Substitutions in a minibinder directed at a Fes1 domain protein

Target, a nucleotide exchange factor Fes1 domain-containing protein from Dothideomycetes: MNDPNLNTLLKWSVENSKVSEGAEPPKTQLNAEALAALFGGNMKSDAQMMKDNMEVIKREECDLEDRITAFDNFEQLIENLDNANNLESLNLWIPLIAQLESKEAEMRRYAAWCIGTAVQNNIKTQEKLLVLGAIPTLVRLATGSDETKVKKKAITALSSSVRNFQPALDDAMAHVPDEHKPSEALDANDMDSVDLLINKLRASL

Starting binder, 68 residues: SREDDDNHPLRPRRRREAMSPAEKERRAKIRILEFLAIEPRILQKGGAGPFTAQIAFIESLIAALKAQ

Here is the predicted structure of the unmutated complex.
């Protein structure tokens, strides 16, 4: 219903708006003042934005376009290392991982994309992802019957999840179907070794 | 593009440090405005409103920021 910042901005716009009837453009030079009122000194923190966008992502009654916008903005936020590391303290891992099983392909795609972003070159988040049991789900998405756009993101997330982190590579290898499994024992600290798995998965697309 | 499929660990995760403080602020404002537009759309679909003018105003601010 009412966001105080939105109401302030809209009230200011109405009070200072000219006429919109006819062809006369509104003389609303409100960008600086409206933005200062909305964003000056009271800008929402990244942590609060992450929580707020996750609430939209979770709401199946929201239009898919809005949920995708919220997810895209969530992905932008977690590109920052501190924000990715705060997924745990903000209790955002479980709802993020749950979206890997969304009925909407775009939501599964964004979930895999976000997970890949969060764990890229980041041992702290790689460890958390493993403990939460998400590796088998990523393998299932990467090797199953999902849409190619979802499978691509799942493979990239899996790649980031396992590199330089042997326990995750071992967990992935335990779940990869034989038809996609390299015959070699794989070393997570050897990028060419990991590529034996990842390139095979990508070739199967 | 931000949707980069290259996920090799030698690619720096934080290469985005090249983005200027002004560009980071611009993107943050866009994210805040995109979120603010969602609630009026939900309320309007539920029979409240109309919020057409409020939504259009927020969308115009987003468009102006994206055009910069």
């Amino acid at each position: 219903m009412n966001d105080p910042n939105l109401n302030t901005l809209l009230k200011w716009s109405v009070e200072n708006s000219k006429v919109s009837e006819g062809a006369e453009p509104p003389k609303t030079q409100l960008n600086a003042e409206a933005l200062a009122a909305l964003f000056g000194g009271n800008m929402k923190s990244d942590a609060q934005m992450m929580k707020d966008n996750m609430e939209v992502i979770k709401r199946e009654e929201c239009d898919l376009e809005d949920r995708i916008t919220a997810f895209d903005n969530f992905e932008q936020l977690i590109e920052n290392l501190d924000n990715a590391n705060n997924l745990e303290s903000l209790n955002l891992w479980i709802p993020l991982i749950a979206q890997l099983e969304s009925k909407e392909a775009e939501m599964r795609r964004y979930a895999a994309w976000c997970i890949g972003t969060a764990v890229q070159n980041n041992i702290k988040t790689q460890e958390k992802l493993l403990v939460l049991g998400a590796i088998p789900t990523l393998v299932r998405l990467a090797t199953g019957s999902d849409e190619t756009k979802v499978k691509k993101k799942a493979i990239t997330a899996l790649s980031s999840s396992v590199r330089n982190f042997q326990p995750a590579l071992d967990d992935a290898m335990a779940h990869v179907p034989d038809e996609h499994k390299p015959s070699e024992a794989l070393d997570a600290n050897d990028m060419d070794s990991v590529d034996l798995l990842i390139n095979k998965l990508r070739a199967s697309l | 593009s931000r949707e980069d499929d290259d996920n090799h660990p030698l690619r720096p995760r934080r290469r985005r440090e090249a983005m200027s403080p002004a560009e980071k602020e611009r993107r943050a404002k866009i994210r805040i405005l995109e979120f603010l537009a969602i609630e009026p759309r939900i309320l309007q679909k539920g029979g409240a409103g109309p919020f057409t003018a409020q939504i259009a105003f927020i969308e115009s601010l987003i468009a102006a920021l994206k055009a910069q």

The site was broad and largely helical. Binder helix 2 ran from a hydrophobic patch (target Leu6, Phe39, Met43 and Met49) past target Val56 to an acidic edge, where binder Arg41 and Lys45 paired with target Asp66 and Asp63, respectively. Helix 3 lay against target Leu9 and Leu10. The binder's N-terminal loop and helix 1 met a more polar surface that included target Asp72, Glu75, Glu79, Gln120 and Lys153.

All structures and binding effects described here were computed, not measured. Each mutant was built on and compared with the baseline, meaning the best design up to that point.

1. Phe57Ala removed an aromatic ring in helix 3 that had rested against target Leu9. The mutant scored level with the baseline and was not retained. Ala57 touched target Leu10, binder Gln54 lost its contact with that leucine, and binder Arg13 reached target Leu81. The ring apparently contributed little net benefit in this arrangement.

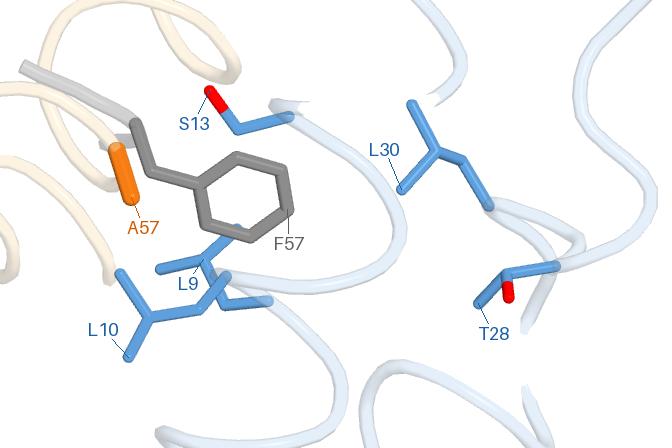
Phe57Ala near target Leu9, Leu10 and Ser13, with the old side chain in gray, the new one in orange and target residues in blue. In every panel, a dashed line is a polar contact in that particular model; the description keeps to bonds found in a majority of the models.

2. Arg41Glu reversed the charge of a helix 2 residue that had formed a salt bridge with target Asp66. The calculation strongly disfavored the mutant, and Arg41 was kept. The binder could not be placed reliably, so no new contacts could be assigned. The likely cause was that an attraction had become a repulsion, with a carboxylate now directed toward target Asp66 and the nearby Asp63.

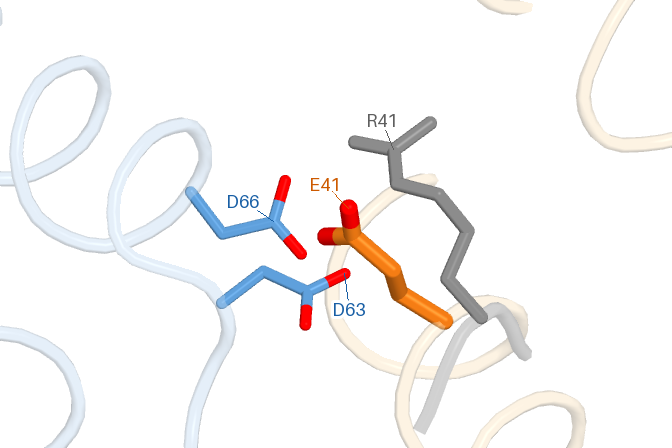
Arg41Glu, overlaid on the earlier design's pose, beside target Asp63 and Asp66.

3. Arg16Tyr replaced a helix 1 arginine that had only grazed target Glu79. This mutant was predicted to bind far more tightly and became the baseline. Tyr16 lay against target Glu79 and Asn80 and hydrogen-bonded to Asn80. A rigid ring with a polar tip probably fitted this surface better than a flexible arginine, whose charge had not produced a salt bridge with the glutamate. Elsewhere, binder Arg2 gained a hydrogen bond to the backbone of target Asp72, and binder Asn7 traded its hydrogen bond to target Gln120 for contact with target Arg202. Binder Arg13 also met target Leu81, although that contact had appeared in mutant 1 without a net gain.

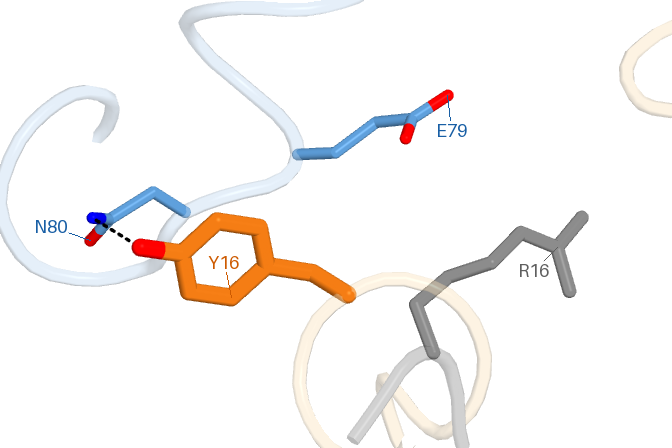
Arg16Tyr with target Glu79 and Asn80.

4. Ile32Gln/Pro40Leu altered two positions in helix 2. Ile32 had sat among target Phe39, Met43 and Met49, and Pro40 against target Leu6. The double mutant scored above the baseline, and both substitutions were carried forward. Gln32 kept the isoleucine's neighbors and also reached target Lys44, hydrogen-bonding to its backbone, while Leu40 stayed on target Leu6. Binder Phe35 and Ile38 gained contacts with target Asn53 and Thr69, respectively, but binder Glu39 approached the similarly charged target Asp3, and the recently gained contacts of binder Arg2 and Asn7 disappeared. Replacing proline, which cannot donate a backbone hydrogen bond, may have steadied the helix. Neither substitution was made alone, however, so the gain could not be assigned to either.

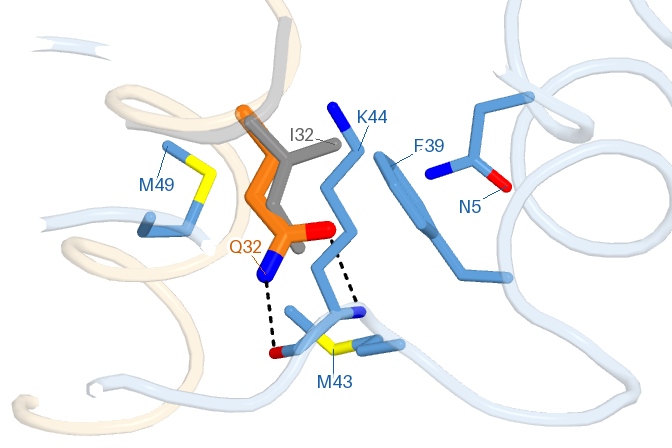
Ile32Gln among target Phe39, Met43, Lys44 and Met49.

5. Glu34Arg reversed a charge in helix 2, where the glutamate had touched target Thr69 and hydrogen-bonded to target Asn73. Predicted binding was essentially unchanged, and the baseline stood. Arg34 preserved both interactions and added a salt bridge with target Asp72. Among other shifts, binder Pro12 left target Gln120 and binder Glu39 left target Leu6. These losses may have offset the new ion pair, or the pair may have barely repaid the cost of shedding water.

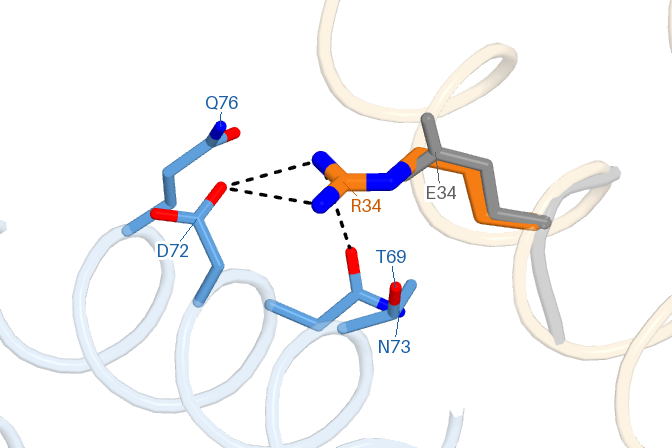
Glu34Arg with target Thr69, Asp72, Asn73 and Gln76.

6. Leu10Arg introduced a charge at a binder loop position that had no consistent contact with the target. The calculation showed no clear preference, so Leu10 remained. Arg10 merely brushed target Asn121 and Met191. Binder Arg27 gained a hydrogen bond to target Gln76, while binder Pro12 and Glu39 lost the same contacts as in mutant 5. Position 10 was probably too peripheral for either side chain to matter much.

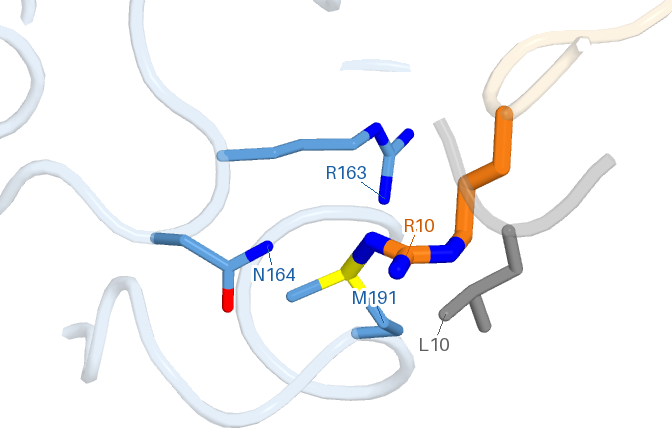
Leu10Arg near target Arg163, Asn164 and Met191.

7. Arg2Tyr replaced a loop arginine that had formed salt bridges with target Asp72, Glu75 and Glu79 and had also lain against target Gln76 and Trp113. The mutant scored about the same as the baseline and was set aside. Tyr2 made no lasting contact, and binder Glu3 lost its salt bridges with target Arg109 and Lys153, while binder Arg13 gained a hydrogen bond to the backbone of target Gln120. The contacts did not readily explain why so much could be lost without penalty. Ion pairs on a mobile terminus may have been worth less than they appeared.

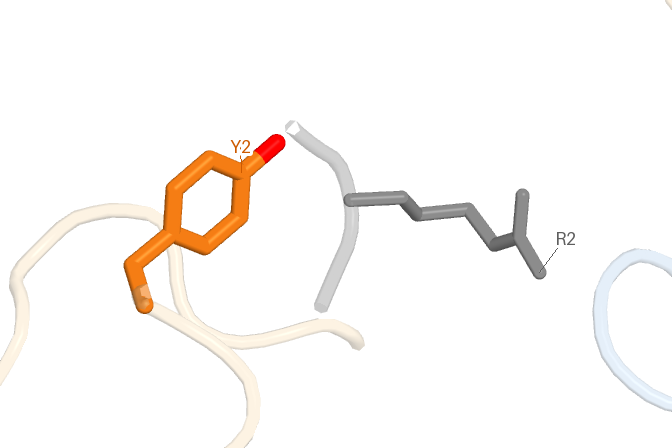
Arg2Tyr, with the earlier binder overlaid on the new pose and no target residue near enough to be drawn.

8. Leu36Phe/Gln54His combined substitutions in helices 2 and 3. Leu36 had contacted target Asn5 and Leu6, and Gln54 had hydrogen-bonded to target Ser13. The pair was neither favored nor disfavored, and the baseline was kept. Phe36 touched target Asn5 and Phe39, and His54 rested on target Leu10 and Ser13 without the hydrogen bond. Each position seemed to exchange one interaction for another, although opposing effects of the two substitutions could not be excluded.

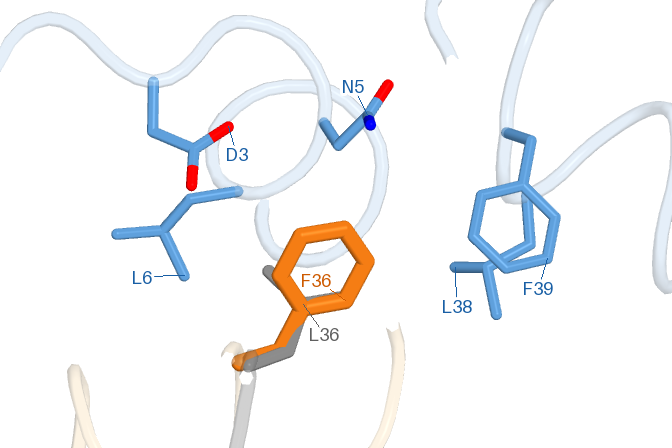
Leu36Phe among target Asn5, Leu6, Leu38 and Phe39.

9. Arg11Ser shortened a loop residue that, in the baseline, made only glancing contact with target Gln120. The calculation favored this mutant, which became the new baseline. Ser11 settled against Gln120, and the contacts of the binder's N-terminus were rearranged. Binder Ser1 hydrogen-bonded to target Glu106 and touched target Tyr110, while binder Arg2 lay against target Asp72 but gave up target Gln76 and its salt bridge with target Glu79. The bridge from binder Glu3 to target Arg109 was also lost. The smaller, uncharged side chain may have let the loop seat more comfortably, so the benefit was possibly indirect.

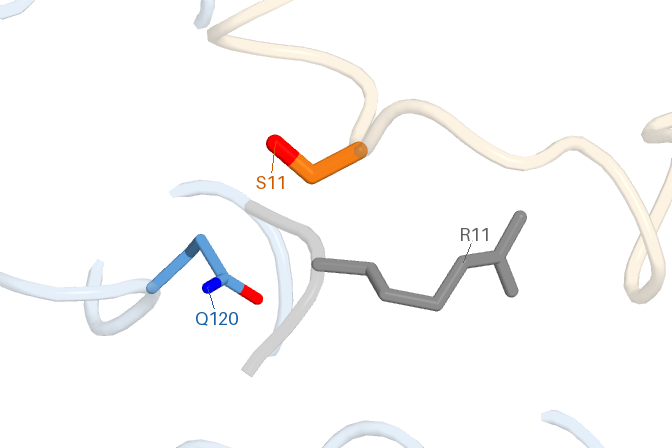
Arg11Ser beside target Gln120, with the earlier binder overlaid on the new pose.

10. Gln32Phe placed an aromatic ring where glutamine had contacted target Phe39, Met43, Lys44 and Met49 and hydrogen-bonded to the Lys44 backbone. The mutant was predicted to bind about as tightly as the baseline and was not adopted. Phe32 kept target Phe39 and Met43 but exchanged Lys44 and Met49 for target Asn5 and Leu38. Binder Glu34 regained a hydrogen bond to target Asn73, and binder Leu43 touched target Met1. These contacts may have compensated for those given up.

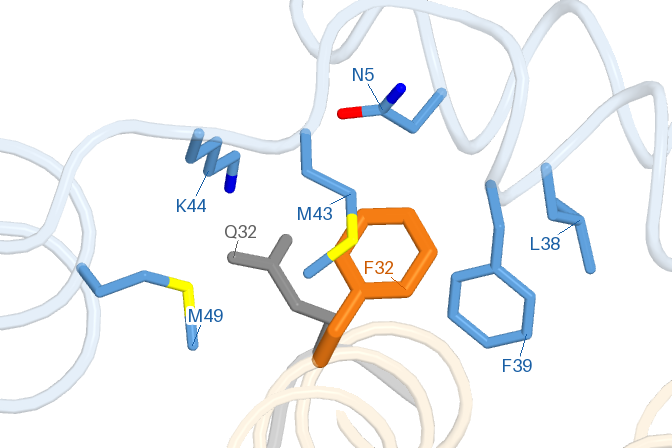
Gln32Phe with target Asn5, Leu38, Phe39, Met43, Lys44 and Met49.

11. Gln32Trp put a still larger ring in place of the same glutamine, which bridged the hydrophobic patch and the backbone of target Lys44. It scored on a par with the baseline, and Gln32 stayed. Trp32 lay against target Phe39, Met43 and Met49 without reaching Lys44. Binder Glu34 and Leu43 made the same gains as in mutant 10, while binder Phe57 lost target Ala34. The patch seemed to have room for extra bulk without rewarding it.

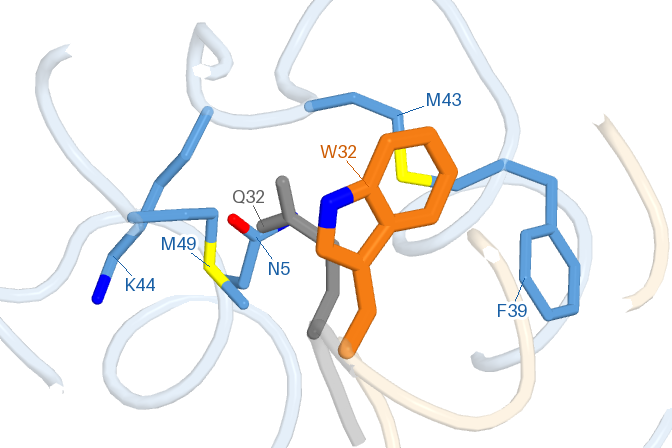
Gln32Trp near target Phe39, Met43, Lys44 and Met49.

12. Gln32His exchanged the amide that bonded to the target Lys44 backbone for a small polar ring. The calculation did not separate the mutant from the baseline, which was retained. His32 kept the contacts with target Phe39, Met43, Lys44 and Met49 but lacked the hydrogen bond, and nothing was gained elsewhere. This suggested that the bond was dispensable. The feature shared by every residue tried here was contact with target Phe39 and Met43.

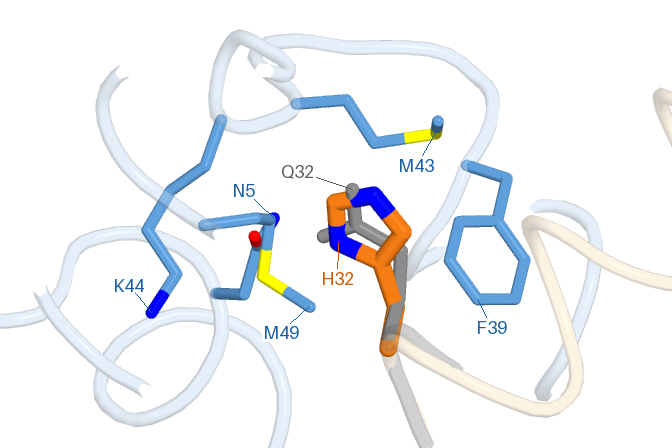
Gln32His beside target Phe39, Met43, Lys44 and Met49.

13. Glu34His removed a negative charge from a helix 2 position that, in this baseline, touched only target Thr69. Predicted affinity hardly moved, and the substitution was not kept. His34 also rested on Thr69, while hydrogen bonds appeared from the backbone of binder Arg31 to target Asn73 and from binder Gln32 to target Asn5. Together with mutant 5, this implied that position 34 was fairly indifferent to charge.

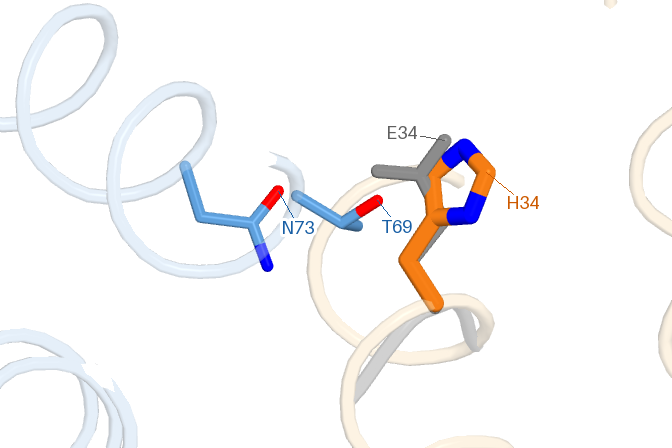
Glu34His with target Thr69 and Asn73.

14. Phe57Leu put an aliphatic side chain in place of the helix 3 ring, which by now lay among target Trp12, Val19 and Ala34. The mutant scored neither clearly above nor below the baseline, so Phe57 remained. Leu57 held Trp12 and Ala34 but lost Val19, and binder Ser11 and Gln32 gained hydrogen bonds to target Gln120 and Asn5, respectively. As with alanine in mutant 1, the result suggested that an aromatic residue was not required here.

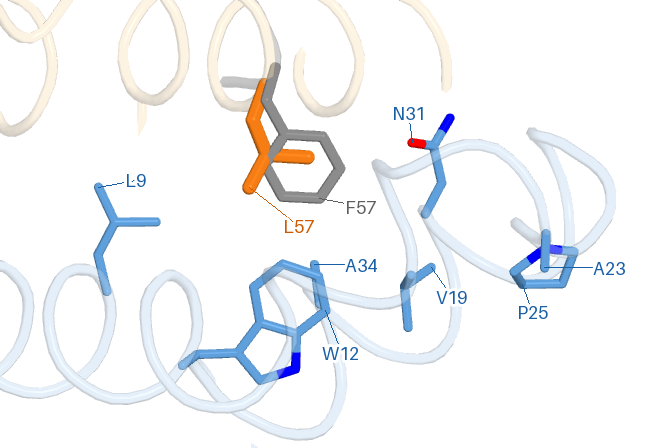
Phe57Leu among target Leu9, Trp12, Val19 and Ala34.

15. Leu61Tyr enlarged a helix 3 residue that had contacted target Asn31 and Leu35. Modelled binding was comparable, and the baseline was unchanged. Tyr61 kept only Leu35, while binder Phe57 lost target Ala34 and binder Leu43 gained target Met1. The ring and hydroxyl found no new partner, which probably explained the lack of benefit.

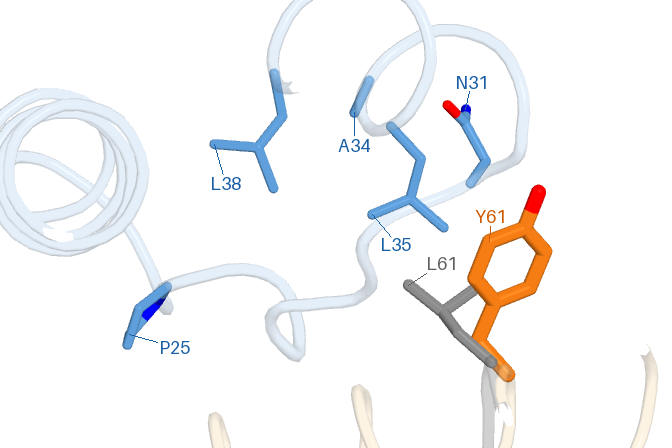
Leu61Tyr near target Asn31, Ala34, Leu35 and Leu38.

The best design overall was mutant 9, which carried Arg11Ser/Arg16Tyr/Ile32Gln/Pro40Leu. It scored far above the starting binder, and its interface was predicted with confidence.

Final binder: SREDDDNHPLSPRRRYEAMSPAEKERRAKIRQLEFLAIELRILQKGGAGPFTAQIAFIESLIAALKAQ

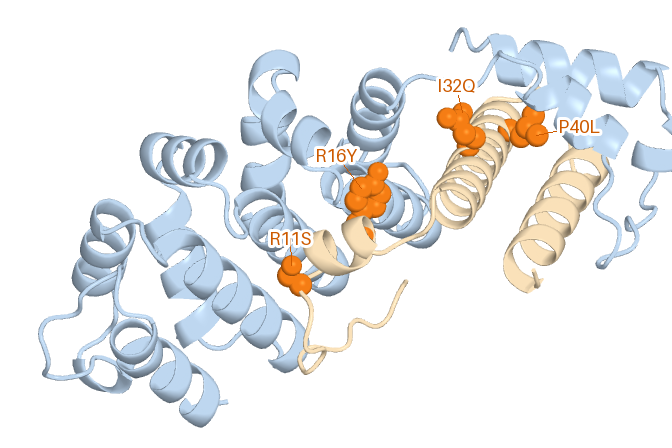
The final complex, with the target in pale blue, the binder in pale orange and the side chains that differ from the start as orange spheres.

Taken together, the predictions favored a binder whose helix 2 laid nonpolar side chains along the target: Leu33 on target Phe39, Leu36 and Leu40 on target Leu6, and Phe35 and Ile38 on target Val56. Most of these roles were inferred from the structure and not tested singly. At the acidic edge, the calculation strongly preferred arginine to glutamate at binder position 41, making a negative charge opposite target Asp66 the clearest thing to avoid. On the polar surface, it favored close fit over a loosely engaged arginine, with tyrosine at position 16 against target Glu79 and Asn80 and a small serine at position 11 against target Gln120.

Gln32 and Leu40 were favored as a pair, consistent with keeping proline out of helix 2, and position 32 accepted polar or aromatic residues that covered target Phe39 and Met43. Binder positions 2, 10, 34, 57 and 61 tolerated the substitutions tried, as did 36 and 54 together. The predictions offered no reward for extra bulk at positions 32 and 61 or for an added salt bridge at position 34.